Tuning a minibinder against a Streptomyces HxlR-type protein

A lone tryptophan sits among the aliphatic and charged side chains of the binding site on our target, an HTH hxlR-type domain-containing protein from Streptomyces. All structures and outcomes here come from computation, not from experiment.

Target sequence: MAVTTSTFDVFDRTCRSRSALENISGKWGALTLGALGDGPLRFNRLRRRVVGISEKMLTQTLRNLQRDGMVYRRASPANPPTVTYGLTPLGTEITTQVTAVLDVIARLTPDVLDARHHYDTRNCAGPGPT

Starting binder, 82 residues: SLTPAEERAQKSLRALRYARSKGEAAGWAFLIVRGVAKNPEELRAFYRLLAEELEQVTDPEDREMIRQVMEALADEDARLSQ

Predicted complex (target, then binder):
Amino acid sequence: MAVTTSTFDVFDRTCRSRSALENISGKWGALTLGALGDGPLRFNRLRRRVVGISEKMLTQTLRNLQRDGMVYRRASPANPPTVTYGLTPLGTEITTQVTAVLDVIARLTPDVLDARHHYDTRNCAGPGPT
Amino acid sequence: SLTPAEERAQKSLRALRYARSKGEAAGWAFLIVRGVAKNPEELRAFYRLLAEELEQVTDPEDREMIRQVMEALADEDARLSQ
Repeated sequence: MAVTTSTFDVFDRTCRSRSALENISGKWGALTLGALGDGPLRFNRLRRRVVGISEKMLTQTLRNLQRDGMVYRRASPANPPTVTYGLTPLGTEITTQVTAVLDVIARLTPDVLDARHHYDTRNCAGPGPT
Repeated sequence: SLTPAEERAQKSLRALRYARSKGEAAGWAFLIVRGVAKNPEELRAFYRLLAEELEQVTDPEDREMIRQVMEALADEDARLSQ
């Protein structure tokens, strides 16, 4: 008798869960999800919220998140149509956890950068041993 | 003397300056904005500090980053007013 189990392993590079992790943990993925956390946005509003992202990078990030089922793209049936991006139910569930992490990091960012500054300004050793 | 919100805004300005000095402002700016946007008083204090910073900064790339941060803060302030 065999016990049937179904396992998704984010540490397995071939697993779909690993690909989703990579899209979320990439430089812009988590920030894009976080920016959509308060509701759907048009492309240019989203780009302004993800400060510093290029148009090309945001386009690529959105396509990857759509492919993983986290983000939808919707064209209004109005005339002229408007295009918005929003979170799917899957994207909303993931973004709740992503937002908790982003909020902690955001609160601590000045301290993290202060710590980096102190690390970077530590005295260097002089020329090699003489 | 500074209020607590003004003190936190000053710390966020120093953080943005440091990130700019390292060519990393784009990566950190979102987090800095998100952090100050949780408190309306801090958000508005930071915006005022950036307006003053913009008057003194001459490098075009730095000026554009400061403007992008200010624009993001204005969007957040408008959202909080709804």

The binder meets the target with helices 1, 2 and 4. Each trial mutates the running best, initially the starting design.

1. We begin with E to K at position 24, in helix 2, where the glutamate forms a salt bridge with target R116. Predicted affinity goes down. The variant cannot be placed reliably on the target, plausibly because an attraction has become a repulsion.

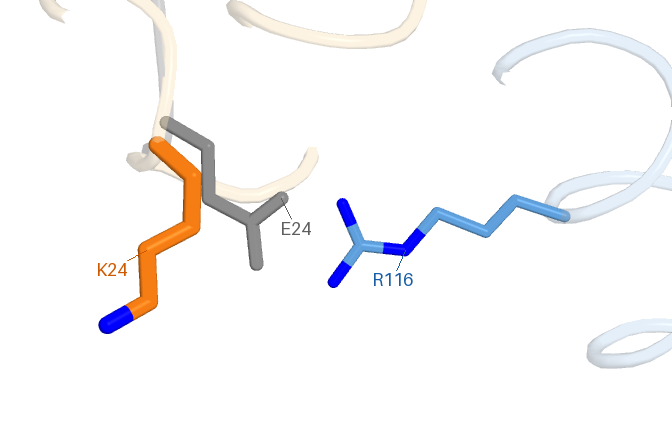
E to K at position 24 near target R116, with the old side chain gray, the new one orange and the target's residues blue. Here and below, any dashes link polar atoms that lie close in one sampled model; the description keeps to bonds found in a majority of the models.

2. Next is Y to H at position 18, in helix 1. The tyrosine lies against target L113, R116 and H117 and hydrogen-bonds to D120. The variant shows a predicted affinity loss. Its binding geometry is uncertain, but the smaller ring probably covers less of this surface.

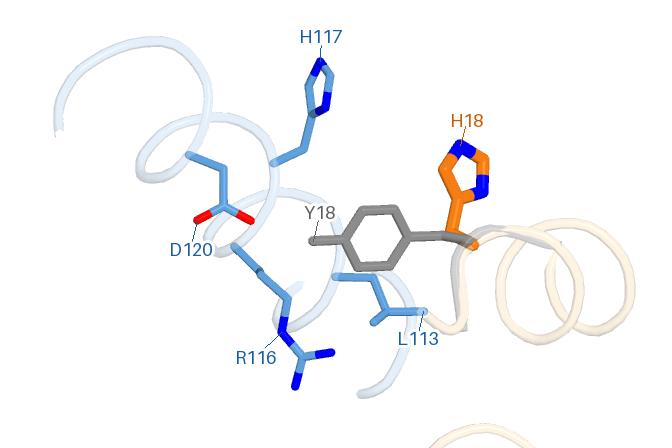
Y to H at position 18, with target L113, R116, H117 and D120.

3. This trial pairs A to I at position 29, which touches target V51 from helix 2, with E to D at position 71, which pairs with target R48 from helix 4. Engineered into the running best, the mutations loosen predicted binding. No dependable arrangement emerges. Isoleucine may crowd V51, or the shorter acid may fall short of R48.

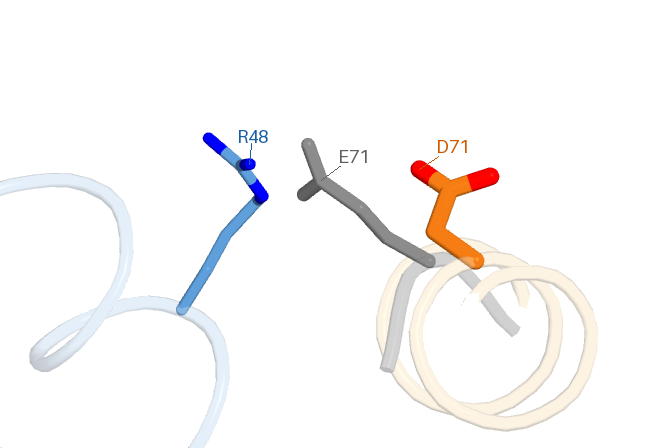
E to D at position 71, with target R48.

4. Now try F to Y at position 30, in helix 2, where the ring rests on target L31 and R49. Here's the takeaway: predicted binding improves, and this becomes the running best. Y30 touches the same residues, so the contacts do not explain the gain. A hydroxyl may suit the partly polar surroundings of R49.

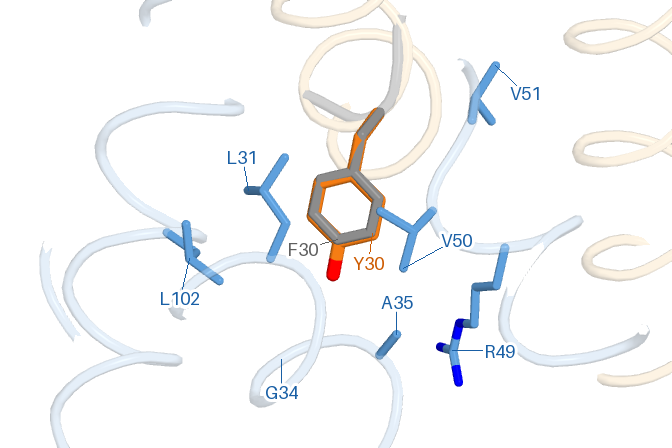
F to Y at position 30, with target residues including L31, A35, R49 and V50.

5. We combine R to E at position 34 with E to A at position 71. From helix 2, R34 lies along target L102 and A106 and pairs with D103, while binder E71 now only grazes target R48. Predicted affinity drops sharply. E34 pairs with target R49 instead, A71 still grazes R48, and binder L31 gains contact with target T109. Lost nonpolar cover or an acid near D103 may be responsible, though the mutations cannot be separated.

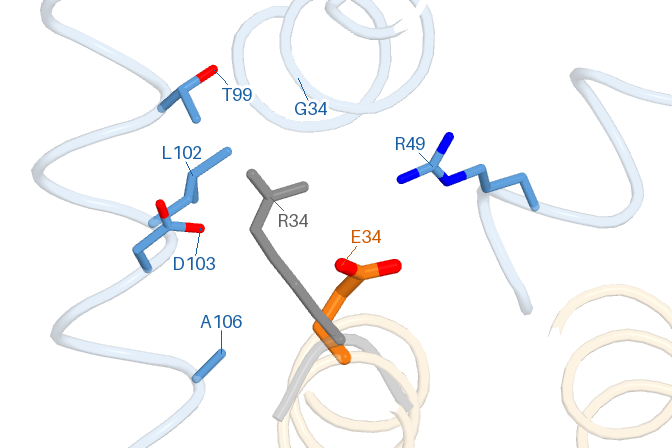
R to E at position 34, with target R49, L102, D103 and A106.

6. Helix 2 receives A to G at position 26 and W to E at position 28. The alanine touches target G52, and the tryptophan covers target T109 and L113. The result is a predicted affinity loss. G26 only skims the target, and E28 pairs with target R116 while binder E24 loses that bridge. The design seems to give up packing merely to swap salt bridges, and glycine may also loosen the helix.

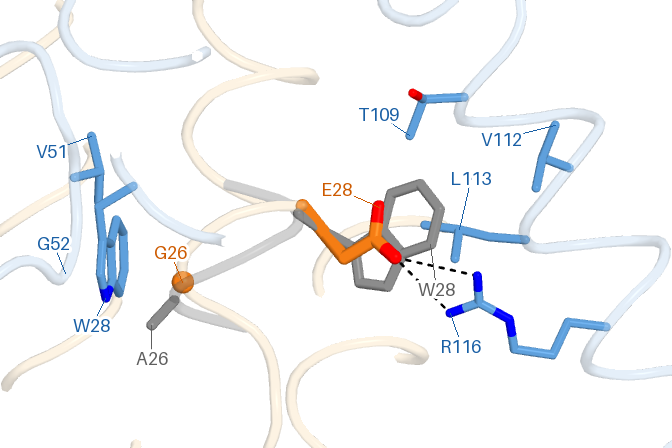
W to E at position 28 and A to G at position 26, with target G52, T109, L113 and R116.

7. Consider G to W at position 27, a helix 2 site in faint contact with target K27, W28 and L31. Built into the running best, the mutation weakens modelled binding. W27 does settle against target K27 and L31, so contacts alone do not explain the loss. Fitting so large a ring may strain its surroundings.

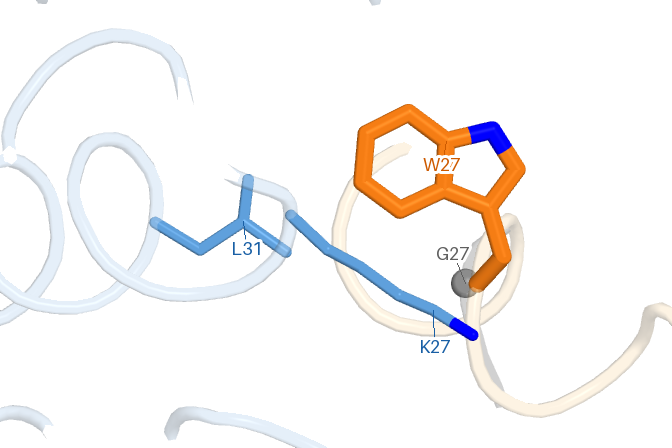
G to W at position 27, with target K27 and L31.

8. In helix 1 we make A to L at position 19, where alanine just reaches target L113. The takeaway is that predicted binding deteriorates. L19 makes fuller contact with L113, which leaves the cause unclear. It might crowd the binder residues already gathered there.

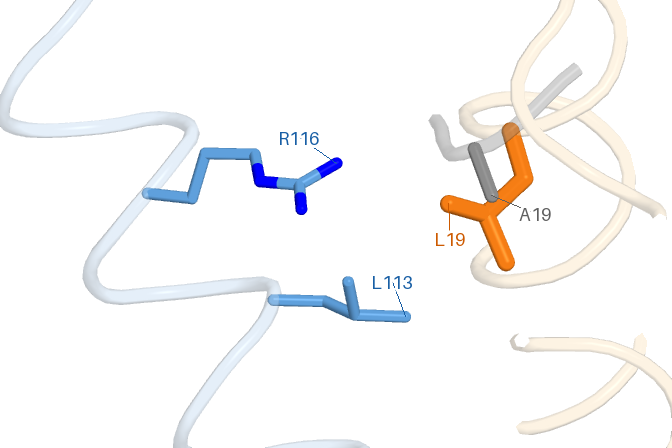
A to L at position 19, with target L113 and R116.

9. The mutation E to R at position 24 replaces the binder's salt-bridge partner for target R116. Computed affinity goes down. R24 finds no lasting contact with the target, as one would expect if the two arginines repel.

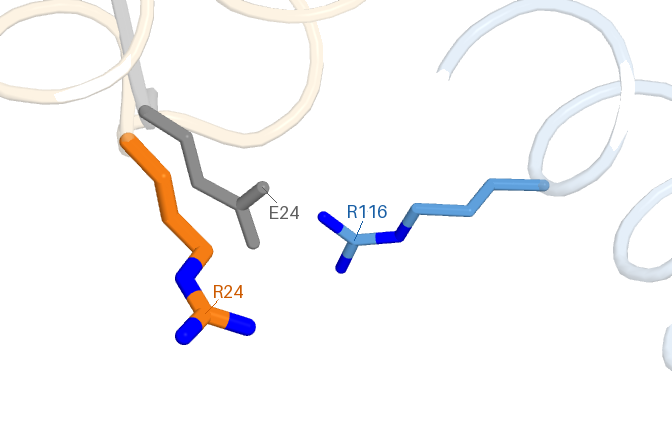
E to R at position 24, with target R116.

10. With E to H at position 24, a mostly neutral ring replaces the same partner of target R116. This variant gives a predicted affinity loss. H24 makes no stable target contact either. Since histidine should bring little repulsion, the salt bridge itself appears to matter.

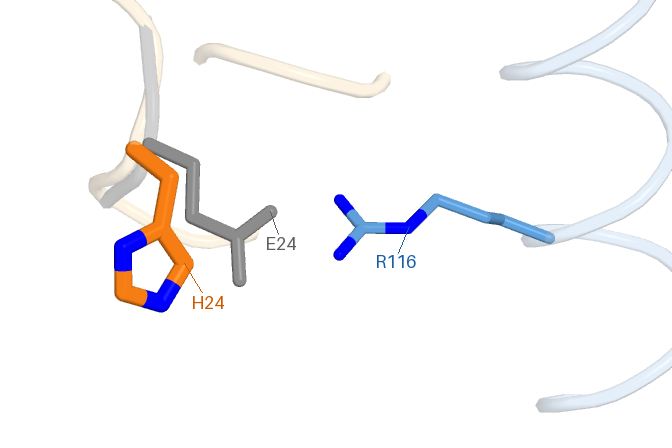
E to H at position 24, with target R116.

11. Next comes A to T at position 26, where the binder's methyl group sits against target G52. Introduced into the running best, the mutation is predicted to loosen binding. T26 keeps that contact and adds the target's tryptophan, W28, so lost contacts are not the explanation. Beta-branched threonine may suit helix 2 less well than alanine does.

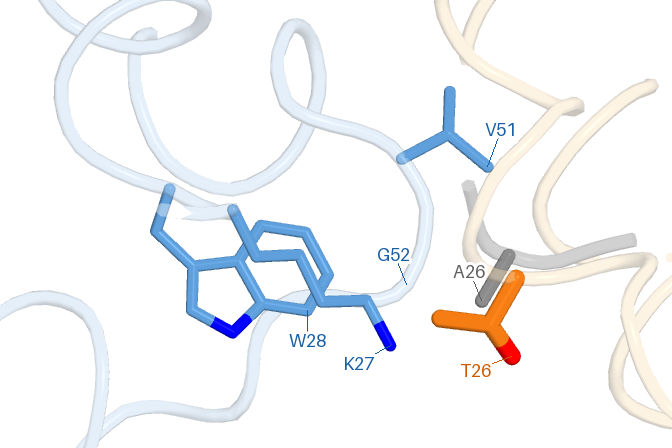
A to T at position 26, with target K27, W28, V51 and G52.

12. This trial joins Y to L at position 30 with G to M at position 35, both in helix 2. Y30 rests on target L31 and R49, and G35 brushes target A106. Here's the takeaway: predicted binding deteriorates greatly. The complex is too uncertain to read contacts from. Removing the ring, adding bulk near A106, or both could disrupt the fit.

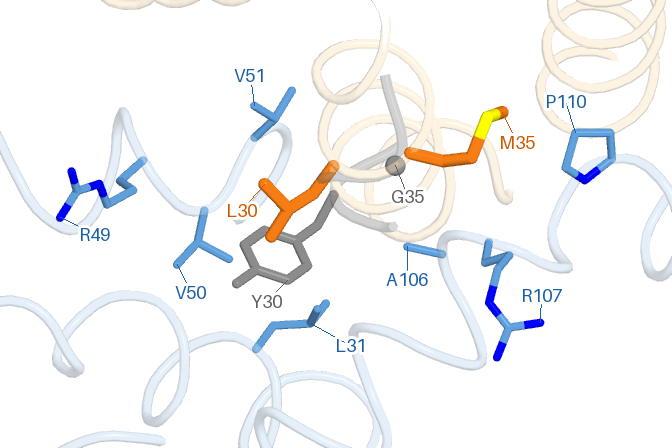
Y to L at position 30 and G to M at position 35, with target L31, R49, A106 and R107.

13. Now take R to G at position 34, removing the side chain that touches target L102 and A106 and pairs with D103. Predicted affinity falls steeply, and no trustworthy placement is found. Glycine probably leaves this patch uncovered and makes helix 2 more flexible.

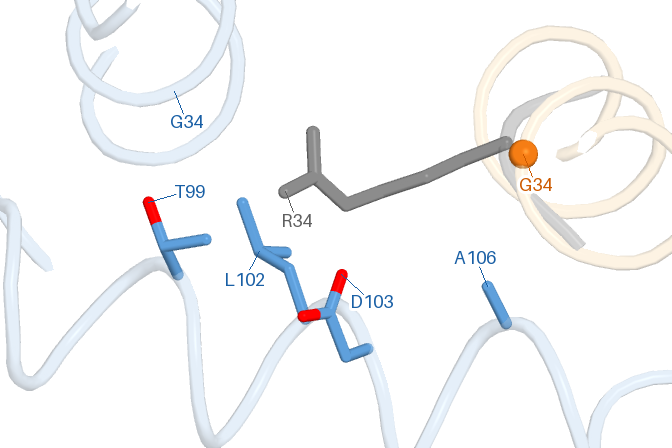
R to G at position 34, with target L102, D103 and A106.

14. Helix 1 receives K to R at position 11 and R to W at position 14. K11 touches target P110 and pairs with D111, while R14 hardly reaches target D114. The variant shows a predicted affinity gain and becomes the running best. R11 keeps the lysine's contacts and hydrogen-bonds to the backbone of P110, and W14 lies across target L113, D114 and H117. Binder I32 gains contact with target T109, while binder A15 leaves L113 and binder K22 loses a bridge to target D120. The broad ring and the hydrogen bond may both help, but neither is tested alone.

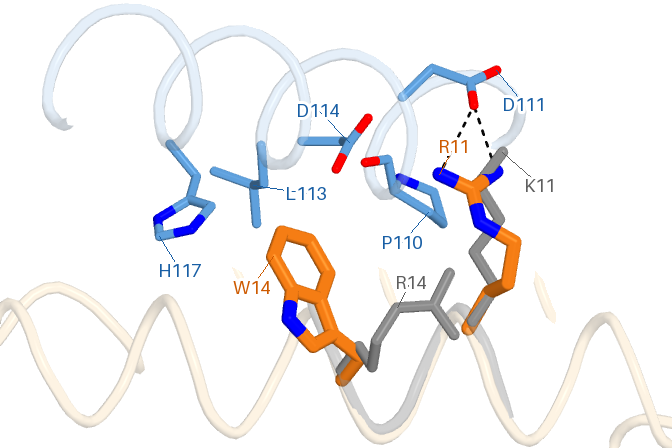
K to R at position 11 and R to W at position 14, with target P110, D111, L113, D114 and H117.

15. In helix 4 we make Q to F at position 68 and D to K at position 75. Q68 skims target V51 and G52, and D75 bridges to target R45 and R48. Engineered into the running best, the pair greatly loosens predicted binding. Neither new residue holds a target contact. Binder R11 also loses its hydrogen bond, and binder A26 and A29 part from G52 and V51. A lysine facing arginines could push the binder away, though the phenylalanine may contribute.

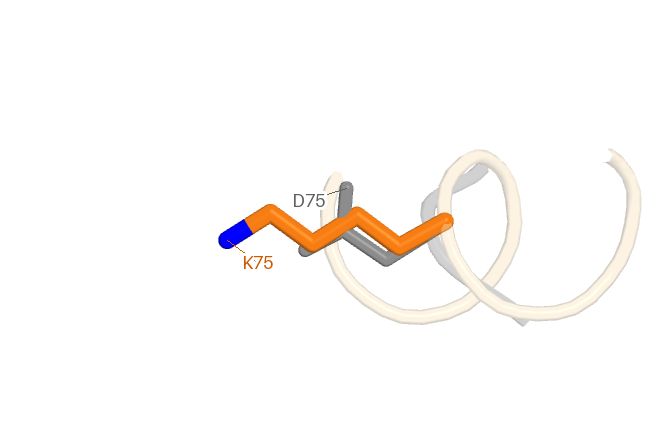
D to K at position 75, with the previous binder overlaid on the new pose.

16. The mutation R to L at position 34 replaces the arginine that lies on target L102 and A106 and bridges to D103. The takeaway is that predicted binding improves, making this the running best. L34 only grazes target L31 and A106, but binder Y30 now touches target A35 and V50 and hydrogen-bonds to R49. Binder R11 loses its hydrogen bond to target P110, and binder I32 leaves target T109. The bridge from position 34 thus looks dispensable. Unlike glycine, leucine may support the helix and supply nonpolar bulk while letting Y30 settle closer.

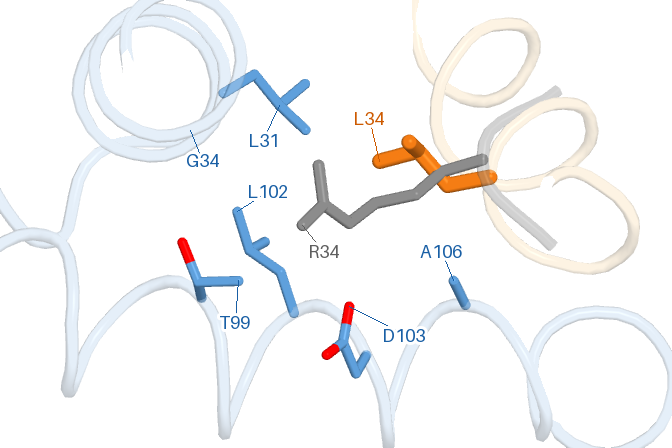
R to L at position 34, with target L31, L102, D103 and A106.

17. We make L to M at position 31, in helix 2, where the leucine nestles against target L31, I105 and A106. Predicted affinity goes down. M31 keeps I105 and A106 but trades target L31 for L102, and binder R79 loses its packing against target D38. Flexible methionine may fill this spot less snugly than branched leucine.

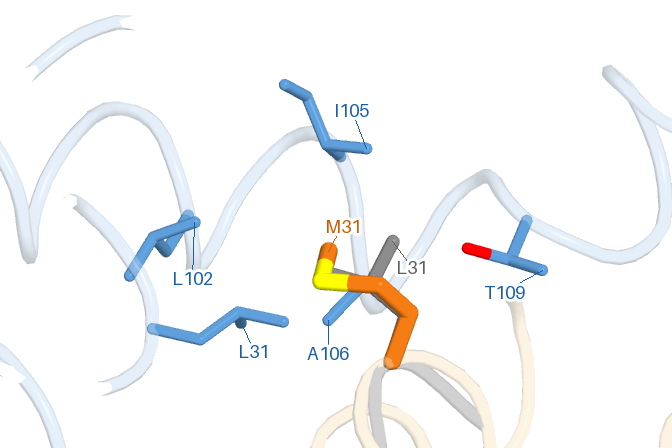
L to M at position 31, with target L31, L102, I105 and A106.

The overall best is the design from trial 16, with far better predicted binding than the start and a confidently modelled interface. It carries K to R at position 11, R to W at position 14, F to Y at position 30 and R to L at position 34.

Final binder: SLTPAEERAQRSLWALRYARSKGEAAGWAYLIVLGVAKNPEELRAFYRLLAEELEQVTDPEDREMIRQVMEALADEDARLSQ

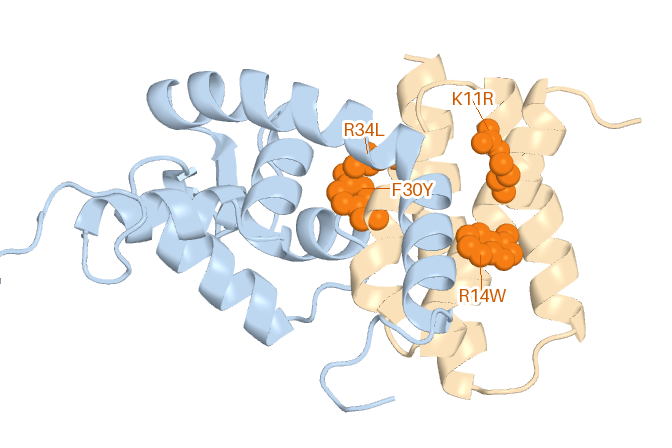
The final complex, with the target pale blue, the binder pale orange and the side chains that differ from the start as orange spheres.

Against this target, the predictions favor a largely nonpolar helix 2: W28 over target T109 and L113, L31 against target L31, I105 and A106, and Y30 between target L31 and R49. Binder position 34 does best with leucine among the residues tried, while small A26 and G27, and possibly A29, are worth keeping. On helix 1, they favor aromatic Y18 over target L113 and H117, along with the combination of R11 beside target D111 and W14 on target L113.

Around this core, they favor acids facing the target's arginines: most clearly binder E24 for R116, and probably the helix 4 acids for R45, R48 and R49. They argue against positive charge at binder position 24 and probably 75, glycine at 34, and extra bulk at 19, 26 or 27, even when it adds contacts.